A binder for this site on the abscisic acid receptor PYL12-like protein had to solve a problem of mixed chemistry: hydrophobic side chains from a helix and nearby loops lay among charged and polar groups, which are costly to strip of water without supplying a partner. All structures and binding outcomes here were computed, not measured.

Target sequence: MVRLHHTPDFLPNQCGSCLTQTVSAPLPLVWSLVRQFANPQAYKQFVRSCRVVAGDGGTAGSLREVTVVSGLPACCSRERLDLLDDELHVMVFSIVGGDHRLVNYRSTTTLHEDDREEEGEGAAGRPDDNRTTVIESYVVDVPKDSNEEDTRSFAETIIRCNLRSLAEVSEKMACALKA

Starting minibinder: QIEDISDEILKKFSLRELETLLELLEIALREYRRWADGGGGDDDEYLKVIRRNMNKARRQIERRRREERRRQ

Folding the sequences together gives this model.
């Protein structure tokens, strides 16, 4: 499954990597945040605003325009939803314009239940013990005036921040449901 | 392009977000300085804004770490 969605073919002068985040929340709850193409602010902390400028925001071909908080070395991004599969929990989007340094960027996010039928060590089989593994990979051009290391560092820093925020928001929501 | 960030916006960031902001600015600074070595300099307005934003972020990080120490 990971190999079907997270092993992209690289063109010359492209790079990419793959990041994983474990979330102590049920997959449907985590997916409810990830699937919101029209509302990345649900967990992406540096997004100031988002509006859908083409399509309905939930089907392939939809375009969103995103602005970021001031002070970052980027200001806006235009992004296309390439795939949203609610059955397989796969979201793919591409950055197609904007004022930033991620050229020809494409992201793939998948969610997987951490369903350990062997019962995780020490787990008692509680109703809310489900964990979700989130995998996000990307492909991006390496600009001629840059290098792979800095390009990866920039993308990975953003993705890591977003995935950690996703985990925090999801876990808070899961905890509130128990109350 | 890059804008100065206000202290009011920085106060809304968590410690993790402040550290992320600083890391992104450090990367931008490295790339800008490589480009500037071909003809720019350290007095460009873009570079000055990056440095100001980094300094503001560092100050806010230190404040948050001091506050966490007091709770312990």

The binder laid its second helix against the target's Phe46 and the helical stretch from Asp150 to Arg164, while its N-terminus followed the target's Val69 to Pro73 loop. Each variant was made from the incumbent, the best design so far. All substitutions were in the binder.

Changing Glu17 to Ser and Ile27 to Thr, both in the second helix, was predicted to weaken binding. Ser17 hydrogen-bonded to the target's Gln45 but no longer packed on Phe46, while Thr27 traded the target's Ser153 and Phe154 for Asp150. Lost aromatic contact at either position could have been responsible.

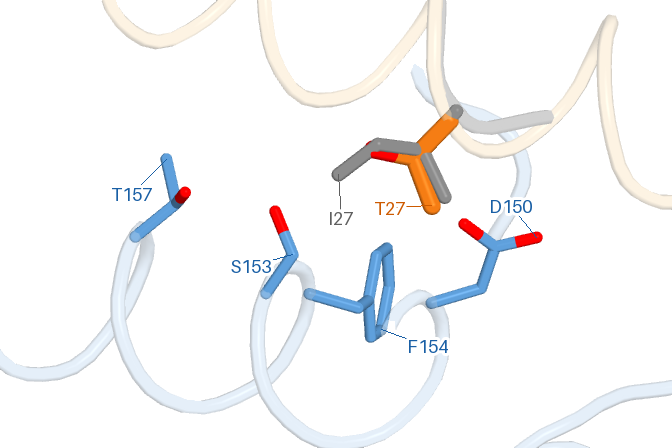
Ile27 to Thr near the target's Asp150, Ser153 and Phe154, with the old side chain gray, the new one orange and target residues blue. Each close-up shows one of several predicted models, with close polar atoms joined by dashes; only those that persist from model to model count as bonds in the text.

The model estimated that Ile2 to Asp with Ile9 to Glu greatly diminished binding. Ile2, in the N-terminal loop, had rested on the target's Gly71 and Leu72, and Ile9, in the first helix, had grazed Ser70. No reliable pose emerged. Carboxylates may have suited this partly hydrophobic loop poorly.

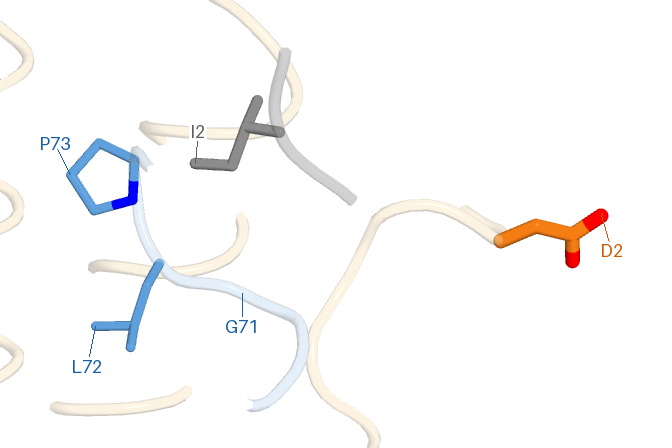
Ile2 to Asp, overlaid on the earlier pose, beside the target's Gly71, Leu72 and Pro73.

In the variant combining Gln1 to Ser, Ile5 to Glu, Glu23 to Lys and Glu31 to Trp, predicted recognition was poorer. Ser1 and Glu5 made no lasting contact, and Ile2 slipped off the target's Gly71 and Leu72. In the second helix, Lys23 lacked the former hydrogen bond to the target's Thr157, while Trp31 packed on Arg101 and Phe154. These effects could not be separated here.

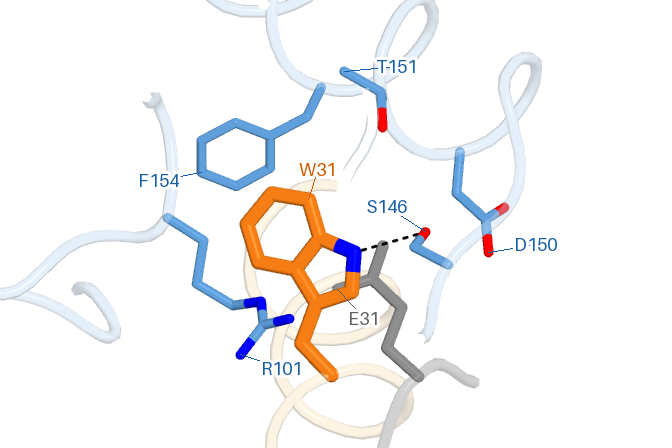
Glu31 to Trp among the target's Arg101, Ser146, Asp150 and Phe154.

Next came Glu17 to Thr, Glu23 to Tyr, Leu24 to Tyr and Glu31 to His, giving a far looser predicted binder with no dependable pose. Leu24 had nestled among the target's Phe154, Thr157 and Ile158, where tyrosine may have been too bulky, although any of the four could have contributed.

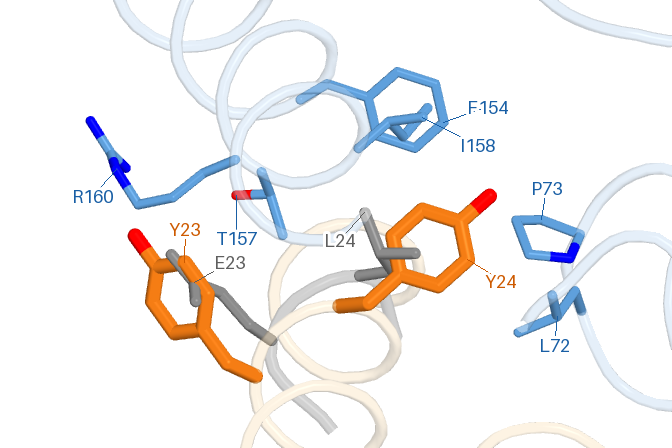
Leu24 to Tyr and Glu23 to Tyr near the target's Phe154, Thr157 and Ile158.

For Ile5 to Glu plus Glu23 to Lys, predicted affinity went down. Glu5 gave up isoleucine's packing on the target's Ser70 and Gly71, Lys23 only brushed Ser153 and Thr157, and the binder's Ile2 again lost its hold. This suggested a loosened N-terminus, without isolating either substitution. The starting design remained the incumbent.

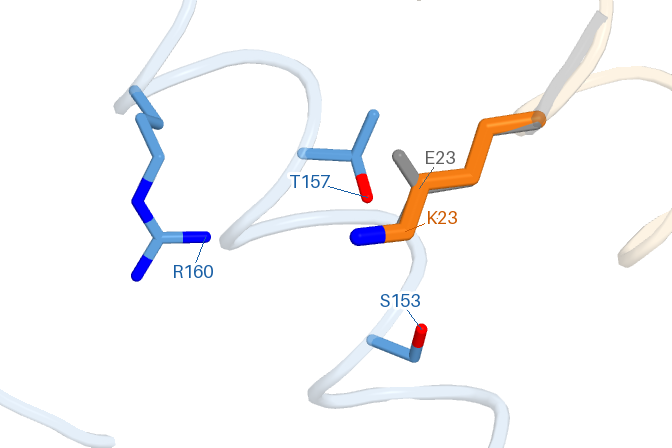
Glu23 to Lys beside the target's Ser153, Thr157 and Arg160.

Introducing Phe13 to Tyr alone was expected to make binding much weaker. Phe13, in the loop before the second helix, had packed on the target's Phe46 and Val69. The variant yielded no trustworthy pose, so no contacts explained why one hydroxyl mattered so much in this background.

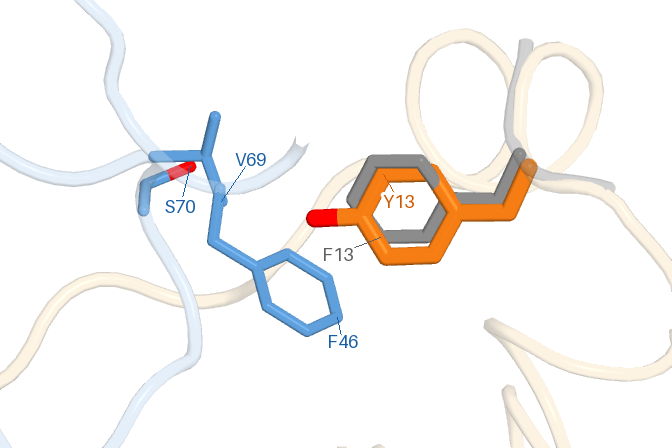
Phe13 to Tyr, overlaid on the earlier pose, near the target's Phe46, Val69 and Ser70.

By the model's estimate, Glu31 to Trp on its own boosted binding. Glu31 had formed a salt bridge with the target's Arg101 but sat close to the like-charged Asp150. Trp31 kept a hydrogen bond to Ser146 and packed on Arg101, Ser146, Asp150 and Phe154. Broader packing and relief of repulsion probably outweighed the lost salt bridge. This variant became the incumbent.

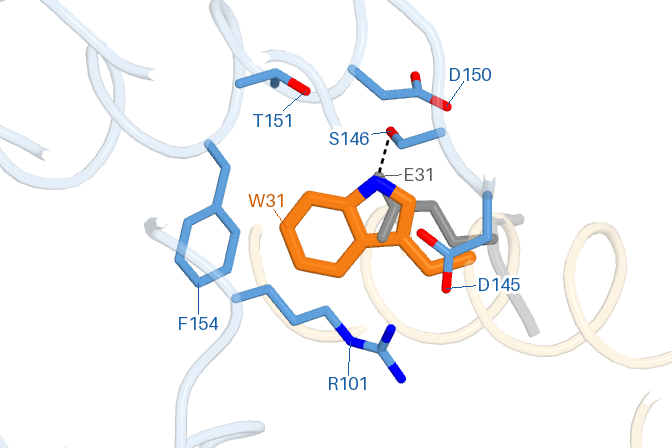
Glu31 to Trp with the target's Arg101, Ser146, Asp150 and Phe154.

With Ile2 to Glu, Arg30 to His, Trp31 to Met and Arg34 to Thr, computed recognition was far poorer, and no convincing pose remained. Gone were Ile2's loop packing, the indole at 31, Arg30's salt bridge to the target's Asp150 and Arg34's contacts with Asp145 and Ser146. No single loss could be blamed.

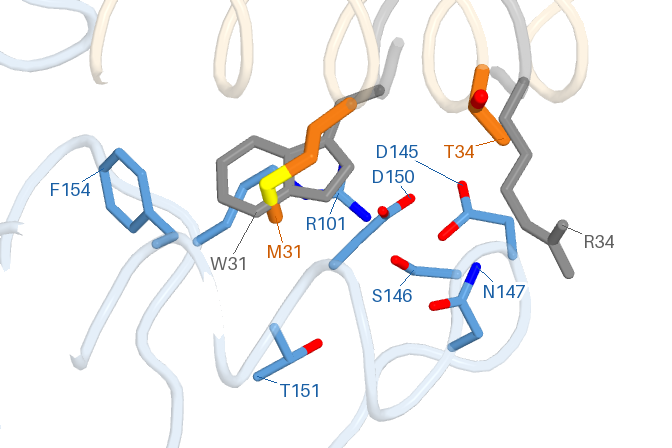
Trp31 to Met and Arg34 to Thr near the target's Arg101, Asp145, Ser146 and Asp150.

Ile2 to Leu was then evaluated with Glu3 to Ser, and the result was a looser predicted binder. Leu2 still packed on the target's Gly71 and Leu72, and Ser3 touched the loop as lightly as Glu3 had. Farther away, the binder's Arg16 and Glu17 lost packing on the target's Arg164 and Phe46, respectively. The local contacts offered no explanation.

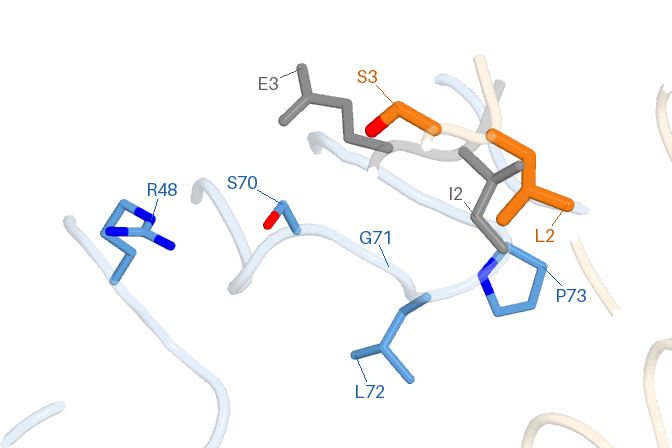
Ile2 to Leu and Glu3 to Ser along the target's Ser70 to Pro73 loop.

For Glu3 to Arg, predicted affinity stayed about level. Where Glu3 had skimmed the target's Ser70 and Gly71, Arg3 made a backbone-to-backbone hydrogen bond with Gly71. Such a bond needs no particular side chain, consistent with the tolerated charge reversal. The incumbent kept Glu3.

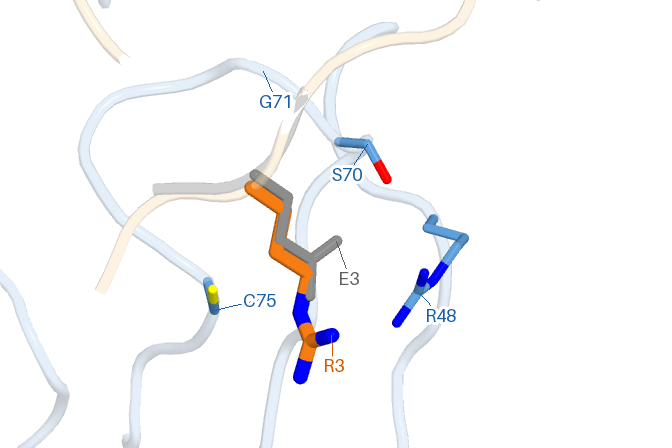
Glu3 to Arg near the target's Arg48, Ser70 and Gly71.

Changing Ile9 to His was predicted to tighten binding. Isoleucine had hardly reached the target's Ser70, whereas histidine packed on Val69 and Ser70 and hydrogen-bonded to the latter. The binder's Ser6 backbone also bonded to Ser70. A ring offering both packing surface and polar nitrogens seemed to suit this loop, and His9 was carried forward.

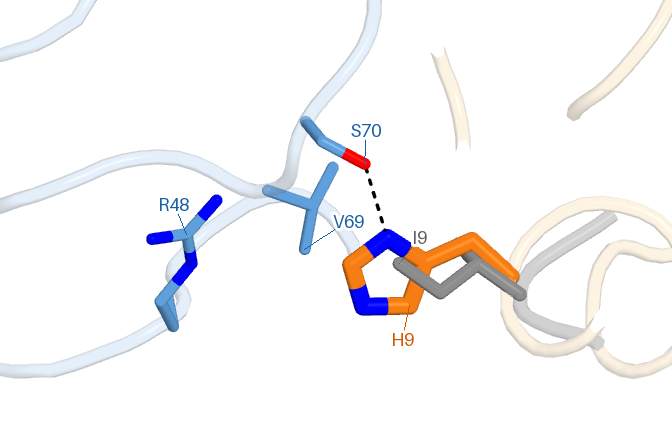
Ile9 to His beside the target's Arg48, Val69 and Ser70.

The model estimated that Arg34 to Glu, late in the second helix, diminished binding. Arg34 had packed on the target's Ser146 and formed a salt bridge with Asp150. Glu34 found a hydrogen bond to Asn147 but placed negative charge near Asp150, probably turning attraction into repulsion. Arg34 stayed.

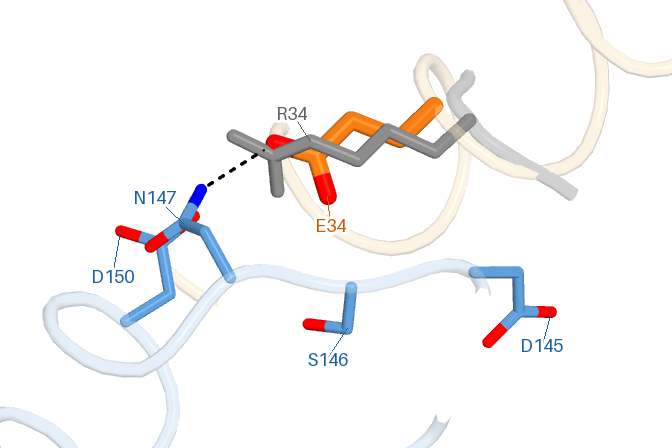
Arg34 to Glu near the target's Ser146, Asn147 and Asp150.

In the variant with Asp4 to Ser, Glu23 to Asn, Leu24 to Tyr and Arg30 to Phe, predicted recognition was much poorer, without a credible pose. Asp4 had been peripheral, but the others had engaged the target's helix, including Glu23's hydrogen bond to Thr157 and Arg30's salt bridge to Asp150. Tyr24 was again a suspect, though never tested alone.

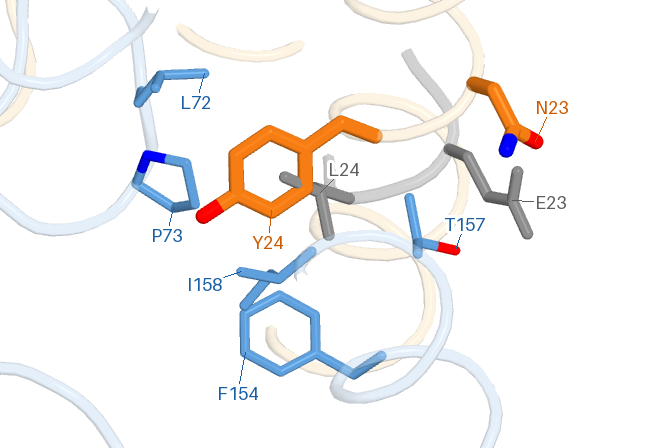
Leu24 to Tyr and Glu23 to Asn near the target's Leu72, Phe154, Thr157 and Ile158.

Arg16 to Phe and Leu21 to Met, evaluated together in the second helix, gave a tighter predicted binder. Phe16 surrendered a salt bridge to the target's Glu168 and a hydrogen bond to the Cys161 backbone, but packed on Arg160, Cys161 and Arg164. Arginine's flat head and aliphatic stem can both accommodate a ring. Met21 kept the target's Leu72 and also reached Phe46. Either gain in packing may have helped, and both substitutions joined the incumbent.

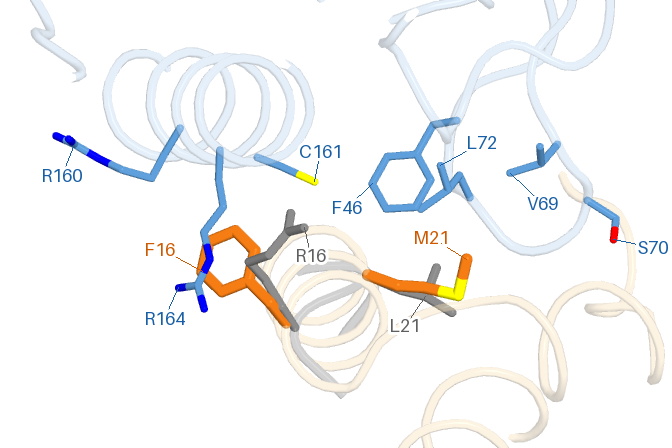
Arg16 to Phe and Leu21 to Met with the target's Phe46, Leu72, Arg160, Cys161 and Arg164.

For Phe13 to Tyr, Glu17 to Met, Thr20 to Gly and Glu23 to Lys together, predicted affinity went up. Met17 retained the target's Gln45 and Phe46 and added Cys161, which Thr20 had packed on and Gly20 scarcely touched. Lys23 still lay on the target's Thr157, Tyr13 kept Phe46 but not Val69, and the binder's His9 lost its contacts with Ser70. Perhaps methionine used room freed by glycine, but no substitution could be credited individually. Tyr13, so costly alone, was tolerated in this setting. All four were carried forward.

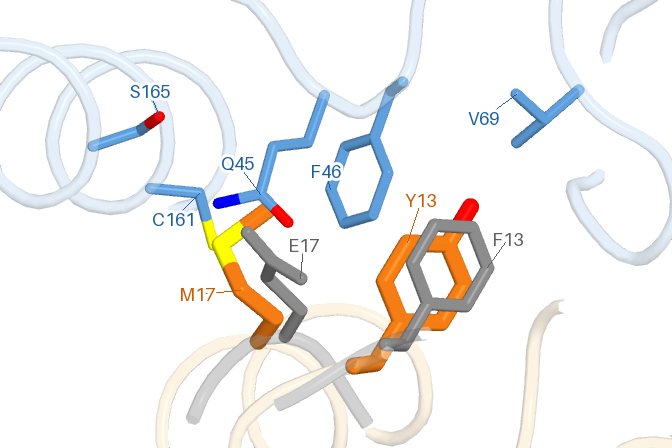
Glu17 to Met and Phe13 to Tyr near the target's Gln45, Phe46, Val69 and Cys161.

Adding Glu26 to Gln was expected to leave binding about the same. Neither side chain made steady contact with the target from this second-helix position, so the charge presumably mattered little. The incumbent stood.

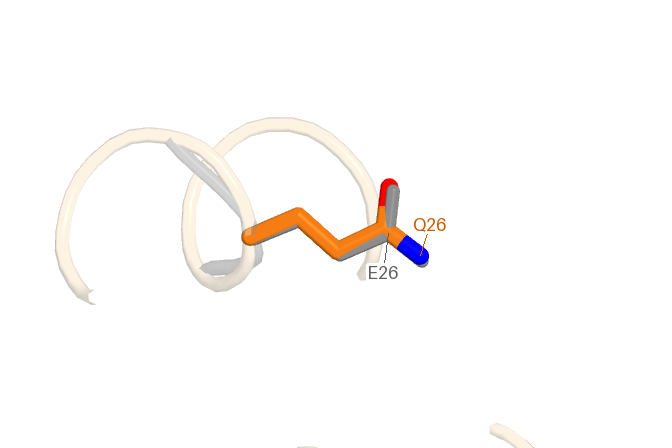
Glu26 to Gln, with no target residue close enough to draw.

The model estimated that Leu24 to Asp sharply diminished binding. Leucine had packed on the target's Leu72, Phe154, Thr157 and Ile158, while aspartate kept only Phe154 and Thr157. Putting a short, unpaired carboxylate in this hydrophobic patch probably cost both desolvation energy and packing. Leu24 was retained.

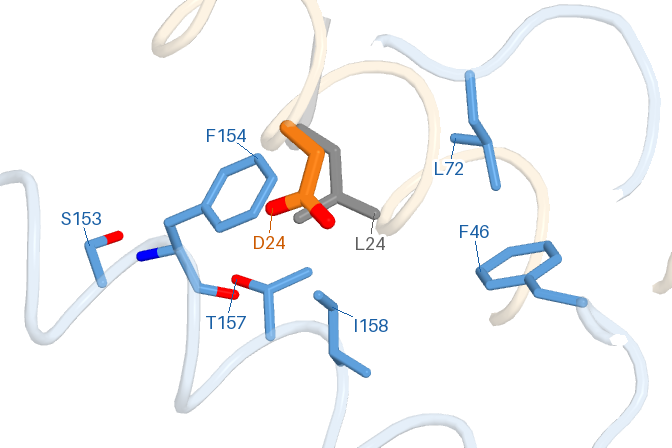
Leu24 to Asp among the target's Leu72, Phe154, Thr157 and Ile158.

The best design overall carried His9, Tyr13, Phe16, Met17, Gly20, Met21, Lys23 and Trp31, and was predicted to bind far better than the start.

Final sequence: QIEDISDEHLKKYSLFMLEGMLKLLEIALRWYRRWADGGGGDDDEYLKVIRRNMNKARRQIERRRREERRRQ

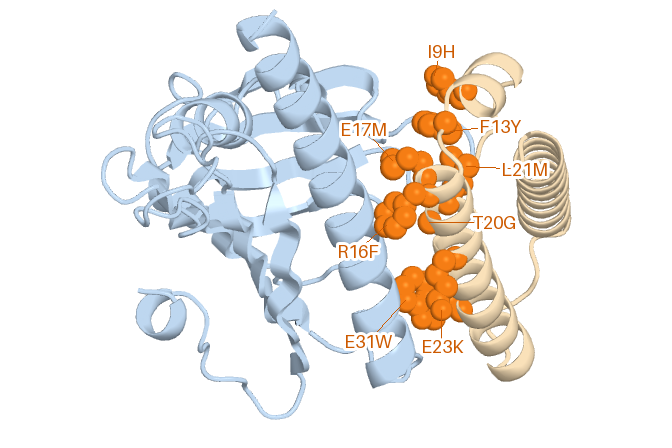
The final complex, with the target pale blue, the binder pale orange and side chains differing from the start as orange spheres.

The predictions favored a hydrophobic face on the binder's second helix: Leu24 against the target's Leu72, Phe154 and Ile158, Ile27 beside Phe154, and Trp31 spanning Arg101 and Phe154. Phe16 on the target's Arg160 and Arg164, and Met17 and Met21 around Phe46, were favored as parts of combinations. Near the target's Asp150, the preference was for positive charge, supplied by the binder's Arg30 and Arg34. Along the target's Val69 to Pro73 loop, the better designs kept Ile2 and Ile5 and gained from His9. Binder positions 3 and 26 tolerated the single substitutions tried, while Tyr13 depended on context. The predictions argued against acids at 24 or 34 and, less firmly because other substitutions accompanied them, against tyrosine at 24 or acids replacing the N-terminal isoleucines.